Client: The target is ribosomal RNA small subunit methyltransferase nep-1 from Caenorhabditis elegans: MSHEYDTVAPPNAKRMKTDNQLEDKKILYVVLEGCSLETAKVGGEYAILSSDKHANFLRKQKKDPADYRPDILHQCLLNLLDSPLNRAGKLRVFFRTSKNVLVDVSPQCRIPRTFDRFCGLMVQLLHKLSIRAAETTQKLMSVVKNPVSNHLPVGSRKMLMSFNVPELTMANKLVAPETDEPLVLIIGGIARGKIVVDYNDSETKISNYPLSAALTCAKVTSGLEEIWGII

The starting design is a 75-residue minibinder: MSFVERVLDYFLNSDVEVEDQMKVLFRIAKVLAEEGDMEELKKIALYLIDNGYETLQEIFGDALGDPNLFDEALQ

Computed backbone of the complex, before any changes:
């Protein structure tokens, strides 16, 4: 039986007013690339394939269970959507799965706190291609047309977060404080390895230590919150 | 151009949302499957592959009672 989703709350009135034109260009765009999010019929029901739950099923399909980590996407989305940056209306989130499904995540979306509920919501997303608020019919997530660059601000800087580069940029220095130029950060939604995309302008790391995808999300939102004075 | 080709061309060149495109294509696929029109089903299958929606082939087939429908059309 599917679980009820906690993502149906109506928009916060404060957020509605912050969408109204002032500082429209001071927005961080985060694109999570290479995310593991794949549905399959397991035991007669559709599930999100994960290494913890479906290792035997995946091996029978000649697939490496280590590649099936939808929990990484879950943790990234929790960090991004709960951030003060998002609550201030200054964050837009997209993710792309390894199967090339591109998803636009509304700032009003509440990500389910538990992984099982998140997976249930994601099956619905992949089948119906949108998630809507029950009370308002507002889209909270929608599958949108590729390429992702068509959904990003024209002329935006597009930086790929990559550990294996010499360029280090502290998270609180990603944008000069006096500029209103939008920034796009591309973060691999993978446990390890490197994401390569064809639309970035540059690459940087934000720490001399390797970071998980979720921790990277938390640090970049915190850095932009500091730059833009969002508490 | 066939009706299916005209619909697909319109979807490629318009701002119609993916959700709405797929609702339309599913209903067209249902009719084509009932008629056994594998040539026109192949055009839908190729559109899904070319535009990143390949995983919907199995979902559509399951909903129509034939999970291999689009694999057969692609032959």
């Amino acid at each position: 039986m599917s679980h009820e989703y906690d993502t149906v709350a109506p928009p916060n009135a404060k957020r509605m007013k912050t969408d109204n034109q002032l500082e429209d260009k001071k927005i961080l765009y985060v694109v999570l690339e290479g995310c593991s999010l794949e549905t399959a019929k397991v035991g007669g029901e559709y599930a999100i394939l994960s290494s913890d739950k479906h290792a035997n099923f995946l091996r029978k399909q000649k697939k490496d269970p280590a590649d099936y980590r939808p929990d990484i996407l879950h943790q990234c989305l929790l960090n991004l959507l709960d951030s003060p940056l998002n609550r201030a209306g200054k964050l837009r989130v997209f993710f792309r799965t390894s199967k090339n499904v591109l998803v636009d995540v509304s700032p009003q979306c509440r990500i389910p706190r538990t992984f099982d509920r998140f997976c249930g919501l994601m099956v619905q997303l992949l089948h119906k291609l949108s998630i809507r608020a029950a009370e308002t019919t507002q889209k909270l997530m929608s599958v949108v047309k590729n390429p992702v660059s068509n959904h990003l601000p024209v002329g935006s800087r597009k930086m790929l977060m990559s550990f294996n580069v010499p360029e280090l940029t502290m998270a609180n220095k990603l944008v000069a404080p006096e500029t209103d130029e939008p920034l796009v950060l591309i973060i691999g939604g993978i446990a390890r390895g490197k994401i390569v995309v064809d639309y970035n302008d540059s690459e940087t790391k934000i720490s001399n230590y390797p970071l998980s995808a979720a921790l990277t999300c938390a640090k970049v939102t915190s850095g932009l919150e500091e730059i833009w004075g969002i508490i | 151009m066939s009706f299916v080709e005209r619909v697909l061309d319109y979807f490629l060149n318009s701002d119609v949302e993916v959700e709405d495109q797929m609702k339309v294509l599913f209903r067209i696929a249902k009719v084509l499957a009932e008629e056994g029109d594998m040539e026109e089903l192949k055009k839908i299958a190729l559109y899904l592959i070319d535009n990143g929606y390949e995983t919907l082939q199995e979902i559509f087939g399951d909903a129509l009672g034939d999970p291999n429908l689009f694999d057969e059309a692609l032959q």

How does it sit?

Consultant: Every structure and binding effect here is a computed prediction, with no experimental measurement behind it. Binder F11 and S14 make backbone hydrogen bonds to target K145, and E17 forms a salt bridge with target K139. On helix 2, V18 rests against target V143, V144 and K145, while E19 touches target L129, hydrogen-bonds to S130 and pairs with R132 and K139. Binder M22 and L56 also meet target L129. Further along helix 4, I59 touches target H127 and D62 hydrogen-bonds to target Y46.

Client: The first trial makes E17Q and V18Q, changing the loop residue paired with target K139 and the valine against target V143 to K145. What happens?

Consultant: Predicted binding is greatly reduced, and the binder has no reliable placement. Losing a charge or making a nonpolar contact polar could each be responsible.

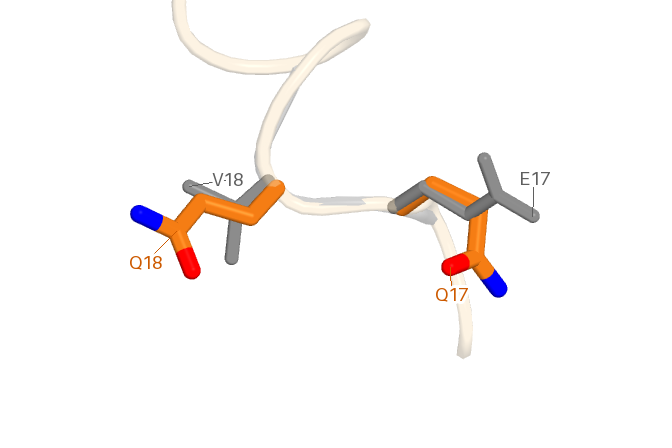
E17Q and V18Q, with the old binder overlaid on the new pose, old side chains gray and new ones orange; target residues, blue elsewhere, are too distant to appear. Throughout, dashed lines are the polar contacts of just the one model drawn; only those that persist from model to model count as bonds in the text.

Client: What about E19W alone, replacing the glutamate that reaches target L129, S130, R132 and K139?

Consultant: It is predicted to bind far worse. No convincing pose emerges, probably because a bulky, neutral ring cannot replace a carboxylate between two positive side chains.

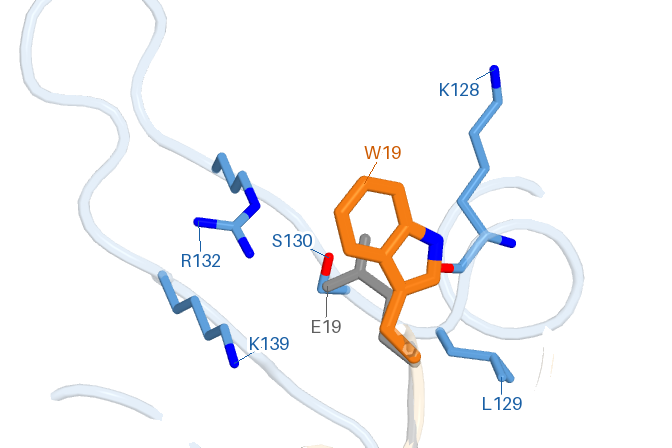
E19W with target K128, L129, S130, R132 and K139.

Client: Next are R27E and G52N. R27 on helix 2 has no stable target contact, and loop residue G52 grazes target K99 and V101.

Consultant: The pair is superior by the score and becomes the incumbent, the design that further mutations build on. N52 lies against target N100, while E27 makes no lasting contact. That suggests the asparagine helps, though neither mutation is isolated.

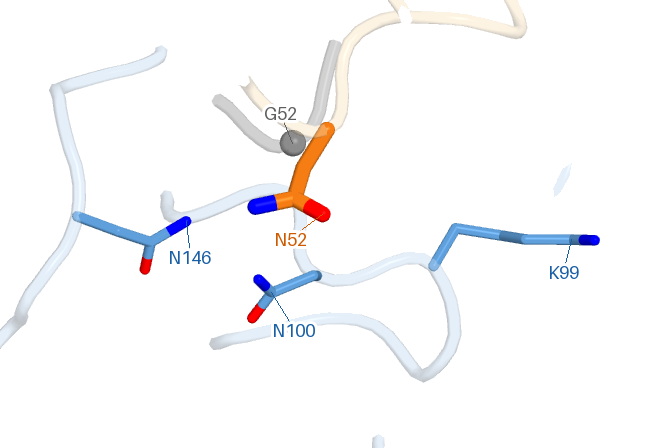
G52N with target K99, N100 and N146.

Client: On helix 4, Y53 meets target V143, E58 brushes target Y46, and I59 touches target H127. How do Y53E, E58I and I59V fare?

Consultant: They bring a large predicted loss, with no dependable pose. Swapping an aromatic ring for a charge beside nonpolar target V143 is one plausible cause.

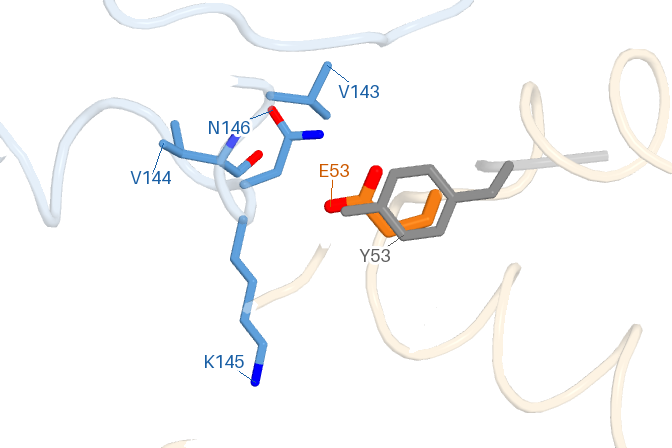
Y53E with target V143, V144, K145 and N146.

Client: And Q21W, where the helix 2 glutamine only skims target K145?

Consultant: That is far inferior by the score, and the binder's placement becomes uncertain. So light a contact hardly explains it, but tryptophan may be too big to fit there.

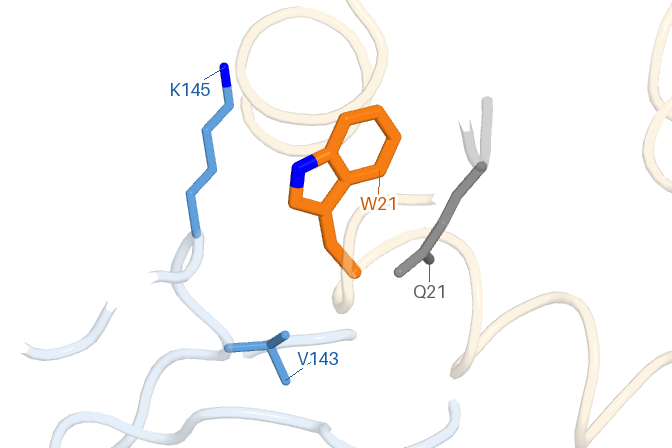
Q21W, with the old binder overlaid on the new pose, beside target V143 and K145.

Client: Loop residue S14 has a backbone hydrogen bond to target K145. What does S14E do?

Consultant: Predicted binding is slightly improved, so E14 is carried forward. Its backbone bond persists, while the one from binder F11 disappears. A negative charge near the lysine may help, although no salt bridge appears.

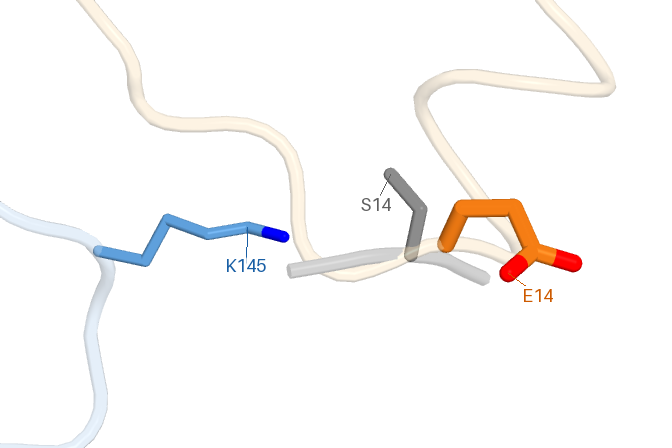
S14E with target K145.

Client: Now N52G, G61A and A73L. N52 touches target N100; the others, on helices 4 and 5, have no regular target partner.

Consultant: These are predicted to diminish binding sharply. G52 only grazes target K99 to V101, and A61 and L73 remain unengaged. Despite new backbone bonds to target K145, binder Y53 leaves target V143 and I59 leaves target Y46. Glycine may loosen the loop leading into helix 4.

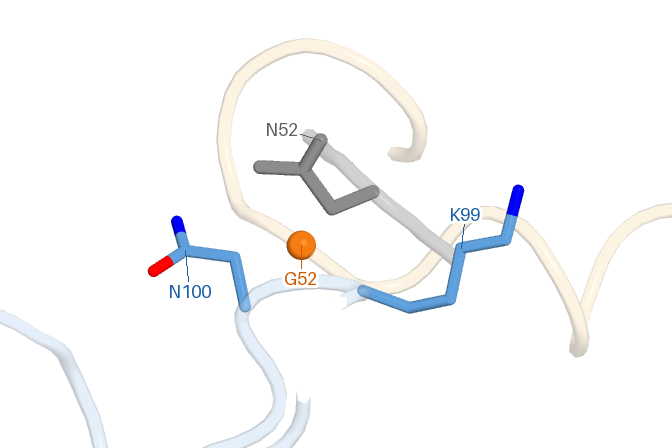
N52G with target K99 and N100.

Client: What of D15W, V18L and N52F? Loop residue D15 brushes target K145, V18 sits on target V143 to K145, and N52 on target N100.

Consultant: The result is a large predicted loss, without a trustworthy pose. All three side chains grow, so crowding is plausible, but its source is unclear.

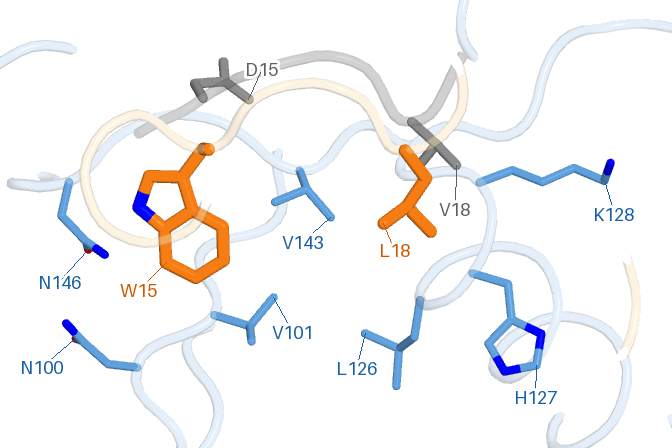
D15W and V18L, with the old binder overlaid on the new pose, and target residues including V101, L126, H127 and V143.

Client: D71 on helix 5 makes no sustained target contact. How does D71S do?

Consultant: Predicted binding is essentially unchanged, and the incumbent stays. S71 finds no partner either. Binder D15 picks up target P11 and N12 while Y53 loses target V143, with no evident net effect.

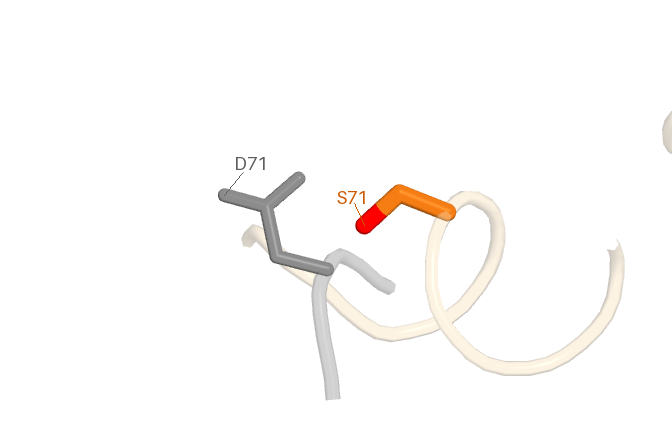
D71S, with no target residue near enough to show.

Client: Then come E14S, K42R and F60W. E14 has the backbone bond to target K145; K42 on helix 3 and F60 on helix 4 lack steady target partners.

Consultant: This set is predicted to bind better and becomes the incumbent. S14 keeps the bond, R42 and W60 stay unengaged, and E19 loses its bridge to target K139. The contacts do not explain the gain.

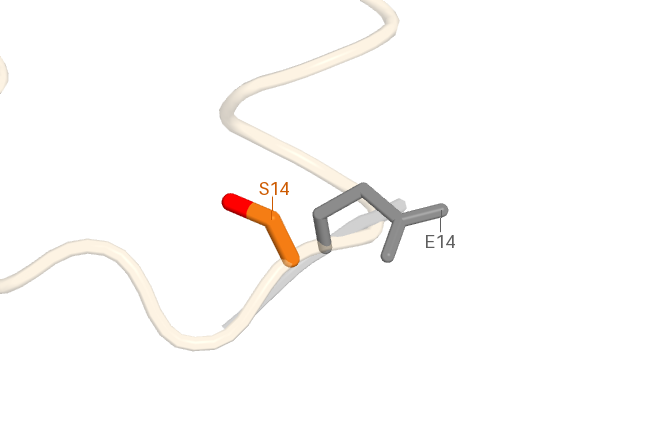
E14S, with no target residue within drawing range.

Client: What about N52G, E54G and W60M? N52 meets target N100, while the two helix 4 residues have no stable hold on the target.

Consultant: Predicted binding is much reduced. G52 makes only glancing contacts, and G54 and M60 no lasting ones. Some contacts appear elsewhere, but Y53 again leaves target V143, and I59 target Y46. Added flexibility or the loss of tryptophan could be shifting helix 4.

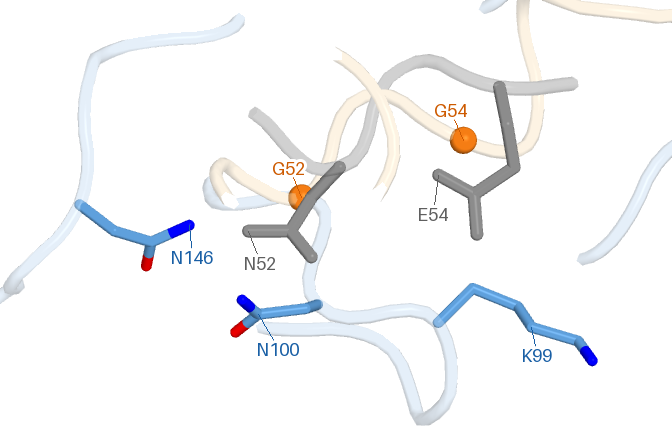
N52G and E54G with target K99, N100 and N146.

Client: Suppose N52G, at that same target N100 contact, comes with R6K and K30R, unengaged positions on helices 1 and 2?

Consultant: That is inferior by the score. G52 skims target K99 and V101, Y53 loses target V143, and binder K23 approaches the like-charged target R132. Since the other two mutations are conservative, suspicion of the glycine grows.

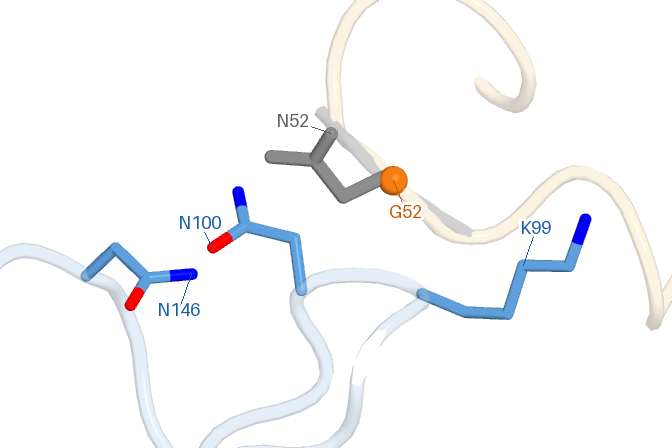
N52G beside target K99, N100 and N146.

Client: Next are F11Q, E19Q and E58L. F11 on helix 1 grazes target K145, E19 bonds to target S130 and R132, and E58 brushes target K41 and Y46.

Consultant: They are predicted to bind far worse. Q11 still grazes the lysine, and L58 settles against target Y46. Q19 hydrogen-bonds to target S130 and the K128 backbone, but the salt bridge is gone, as is Y53's contact with target V143. Hydrogen bonds may be a poor substitute for the charge.

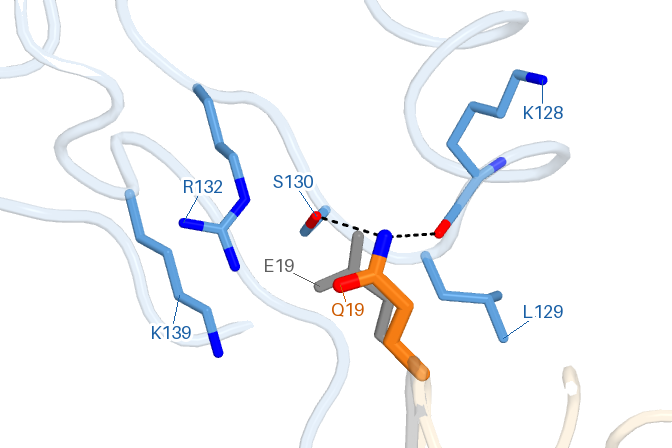
E19Q with target K128, L129, S130, R132 and K139.

Client: Loop residue V16 lightly touches target K145, and I59 lies against target Y46 and H127. What do V16E and I59H give?

Consultant: About the same predicted binding, so neither is kept. E16 remains peripheral. H59 rests on and hydrogen-bonds to target H127, and makes a backbone bond to target Y46. The new bonds may merely repay the cost of taking polar groups out of water.

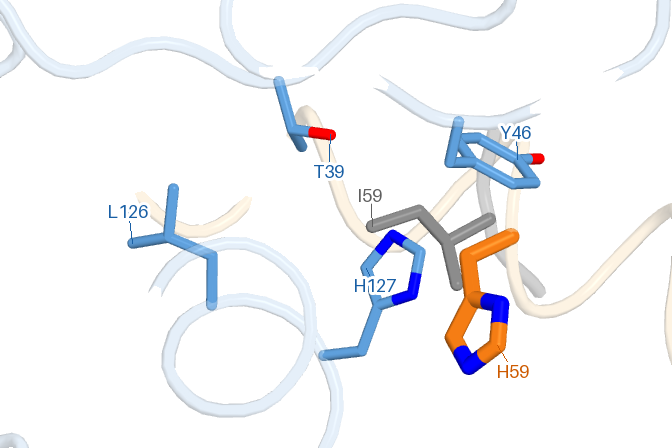
I59H with target T39, Y46, L126 and H127.

Client: And V16D with E58F, where V16 skims target K145 and E58 skims target K41 and Y46?

Consultant: They are roughly level by the score, and the incumbent stands. D16 still hardly reaches target K145, while F58 lies against target K41 and Y46. Extra packing at this edge seems to offer little, though contacts also shift elsewhere.

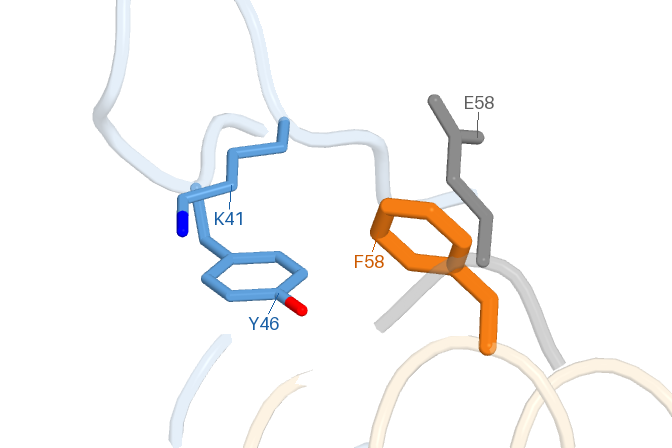
E58F with target K41 and Y46.

Client: How about V18M, E19Q and Y53Q? V18 covers target V143 to K145, E19 holds target S130 and R132, and Y53 meets target V143.

Consultant: They are predicted to diminish binding. M18 touches target L129, V143 and K145, Q53 moves to target L129, and S14 loses its backbone bond. Q19 makes several contacts but offers target R132 only a hydrogen bond, again suggesting that the charge matters.

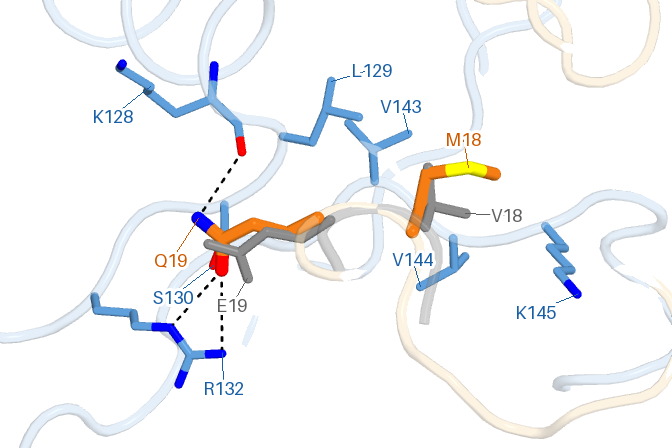
E19Q and V18M with target K128 to S130, R132 and V143 to K145.

Client: What happens with E5D on helix 1, plus E54G and T55F on helix 4? None of the old residues contacts the target consistently.

Consultant: They are predicted to boost binding greatly, and all are kept. F55 nestles against target V101, L126 and L129, and binder L56 regains target L129; D5 and G54 stay unengaged. Burying a ring on this hydrophobic patch is the likeliest reason, although T55F is never tried alone.

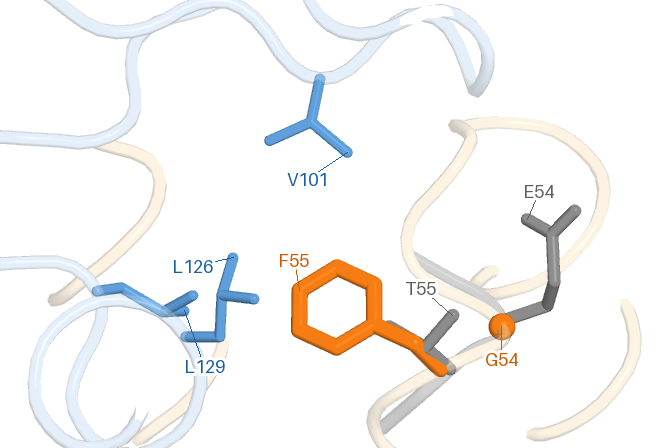
T55F and E54G with target V101, L126 and L129.

Client: Which design is best overall?

Consultant: That one, far superior to the start by the score and with a confidently modelled interface. It carries E5D, R27E, K42R, G52N, E54G, T55F and F60W: MSFVDRVLDYFLNSDVEVEDQMKVLFEIAKVLAEEGDMEELRKIALYLIDNNYGFLQEIWGDALGDPNLFDEALQ

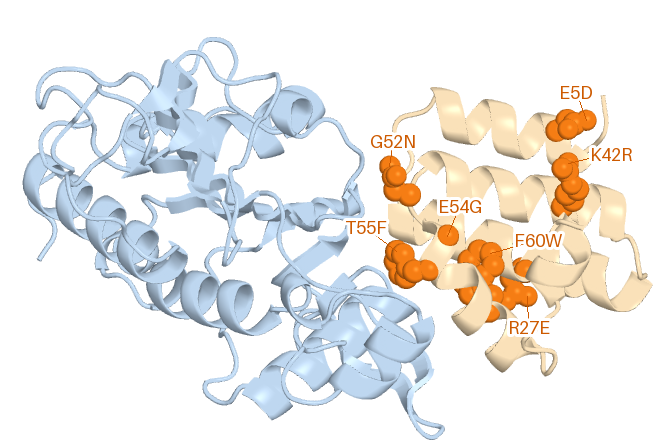
The final complex, with the target pale blue, the binder pale orange and side chains that differ from the start as orange spheres.

Client: So what does this target want from a binder?

Consultant: The predictions favor a hydrophobic centre: binder F55 on target V101, L126 and L129, binder M22 and L56 on target L129, and binder V18 and Y53 on target V143. Around it, they favor glutamate at binder position 19 for target S130 and R132, and asparagine at 52 beside target N100. The best design also keeps E17 paired with target K139, a backbone bond from position 14 to target K145, and I59 and D62 along target Y46.

They disfavor tryptophan at binder positions 19 or 21. Less certainly, since these mutations come in groups, they disfavor glutamine at 19, glycine at 52, and glutamine or glutamate in place of the packing side chains at 18 and 53. Extra contacts from binder positions 58 and 59 bring no clear predicted gain.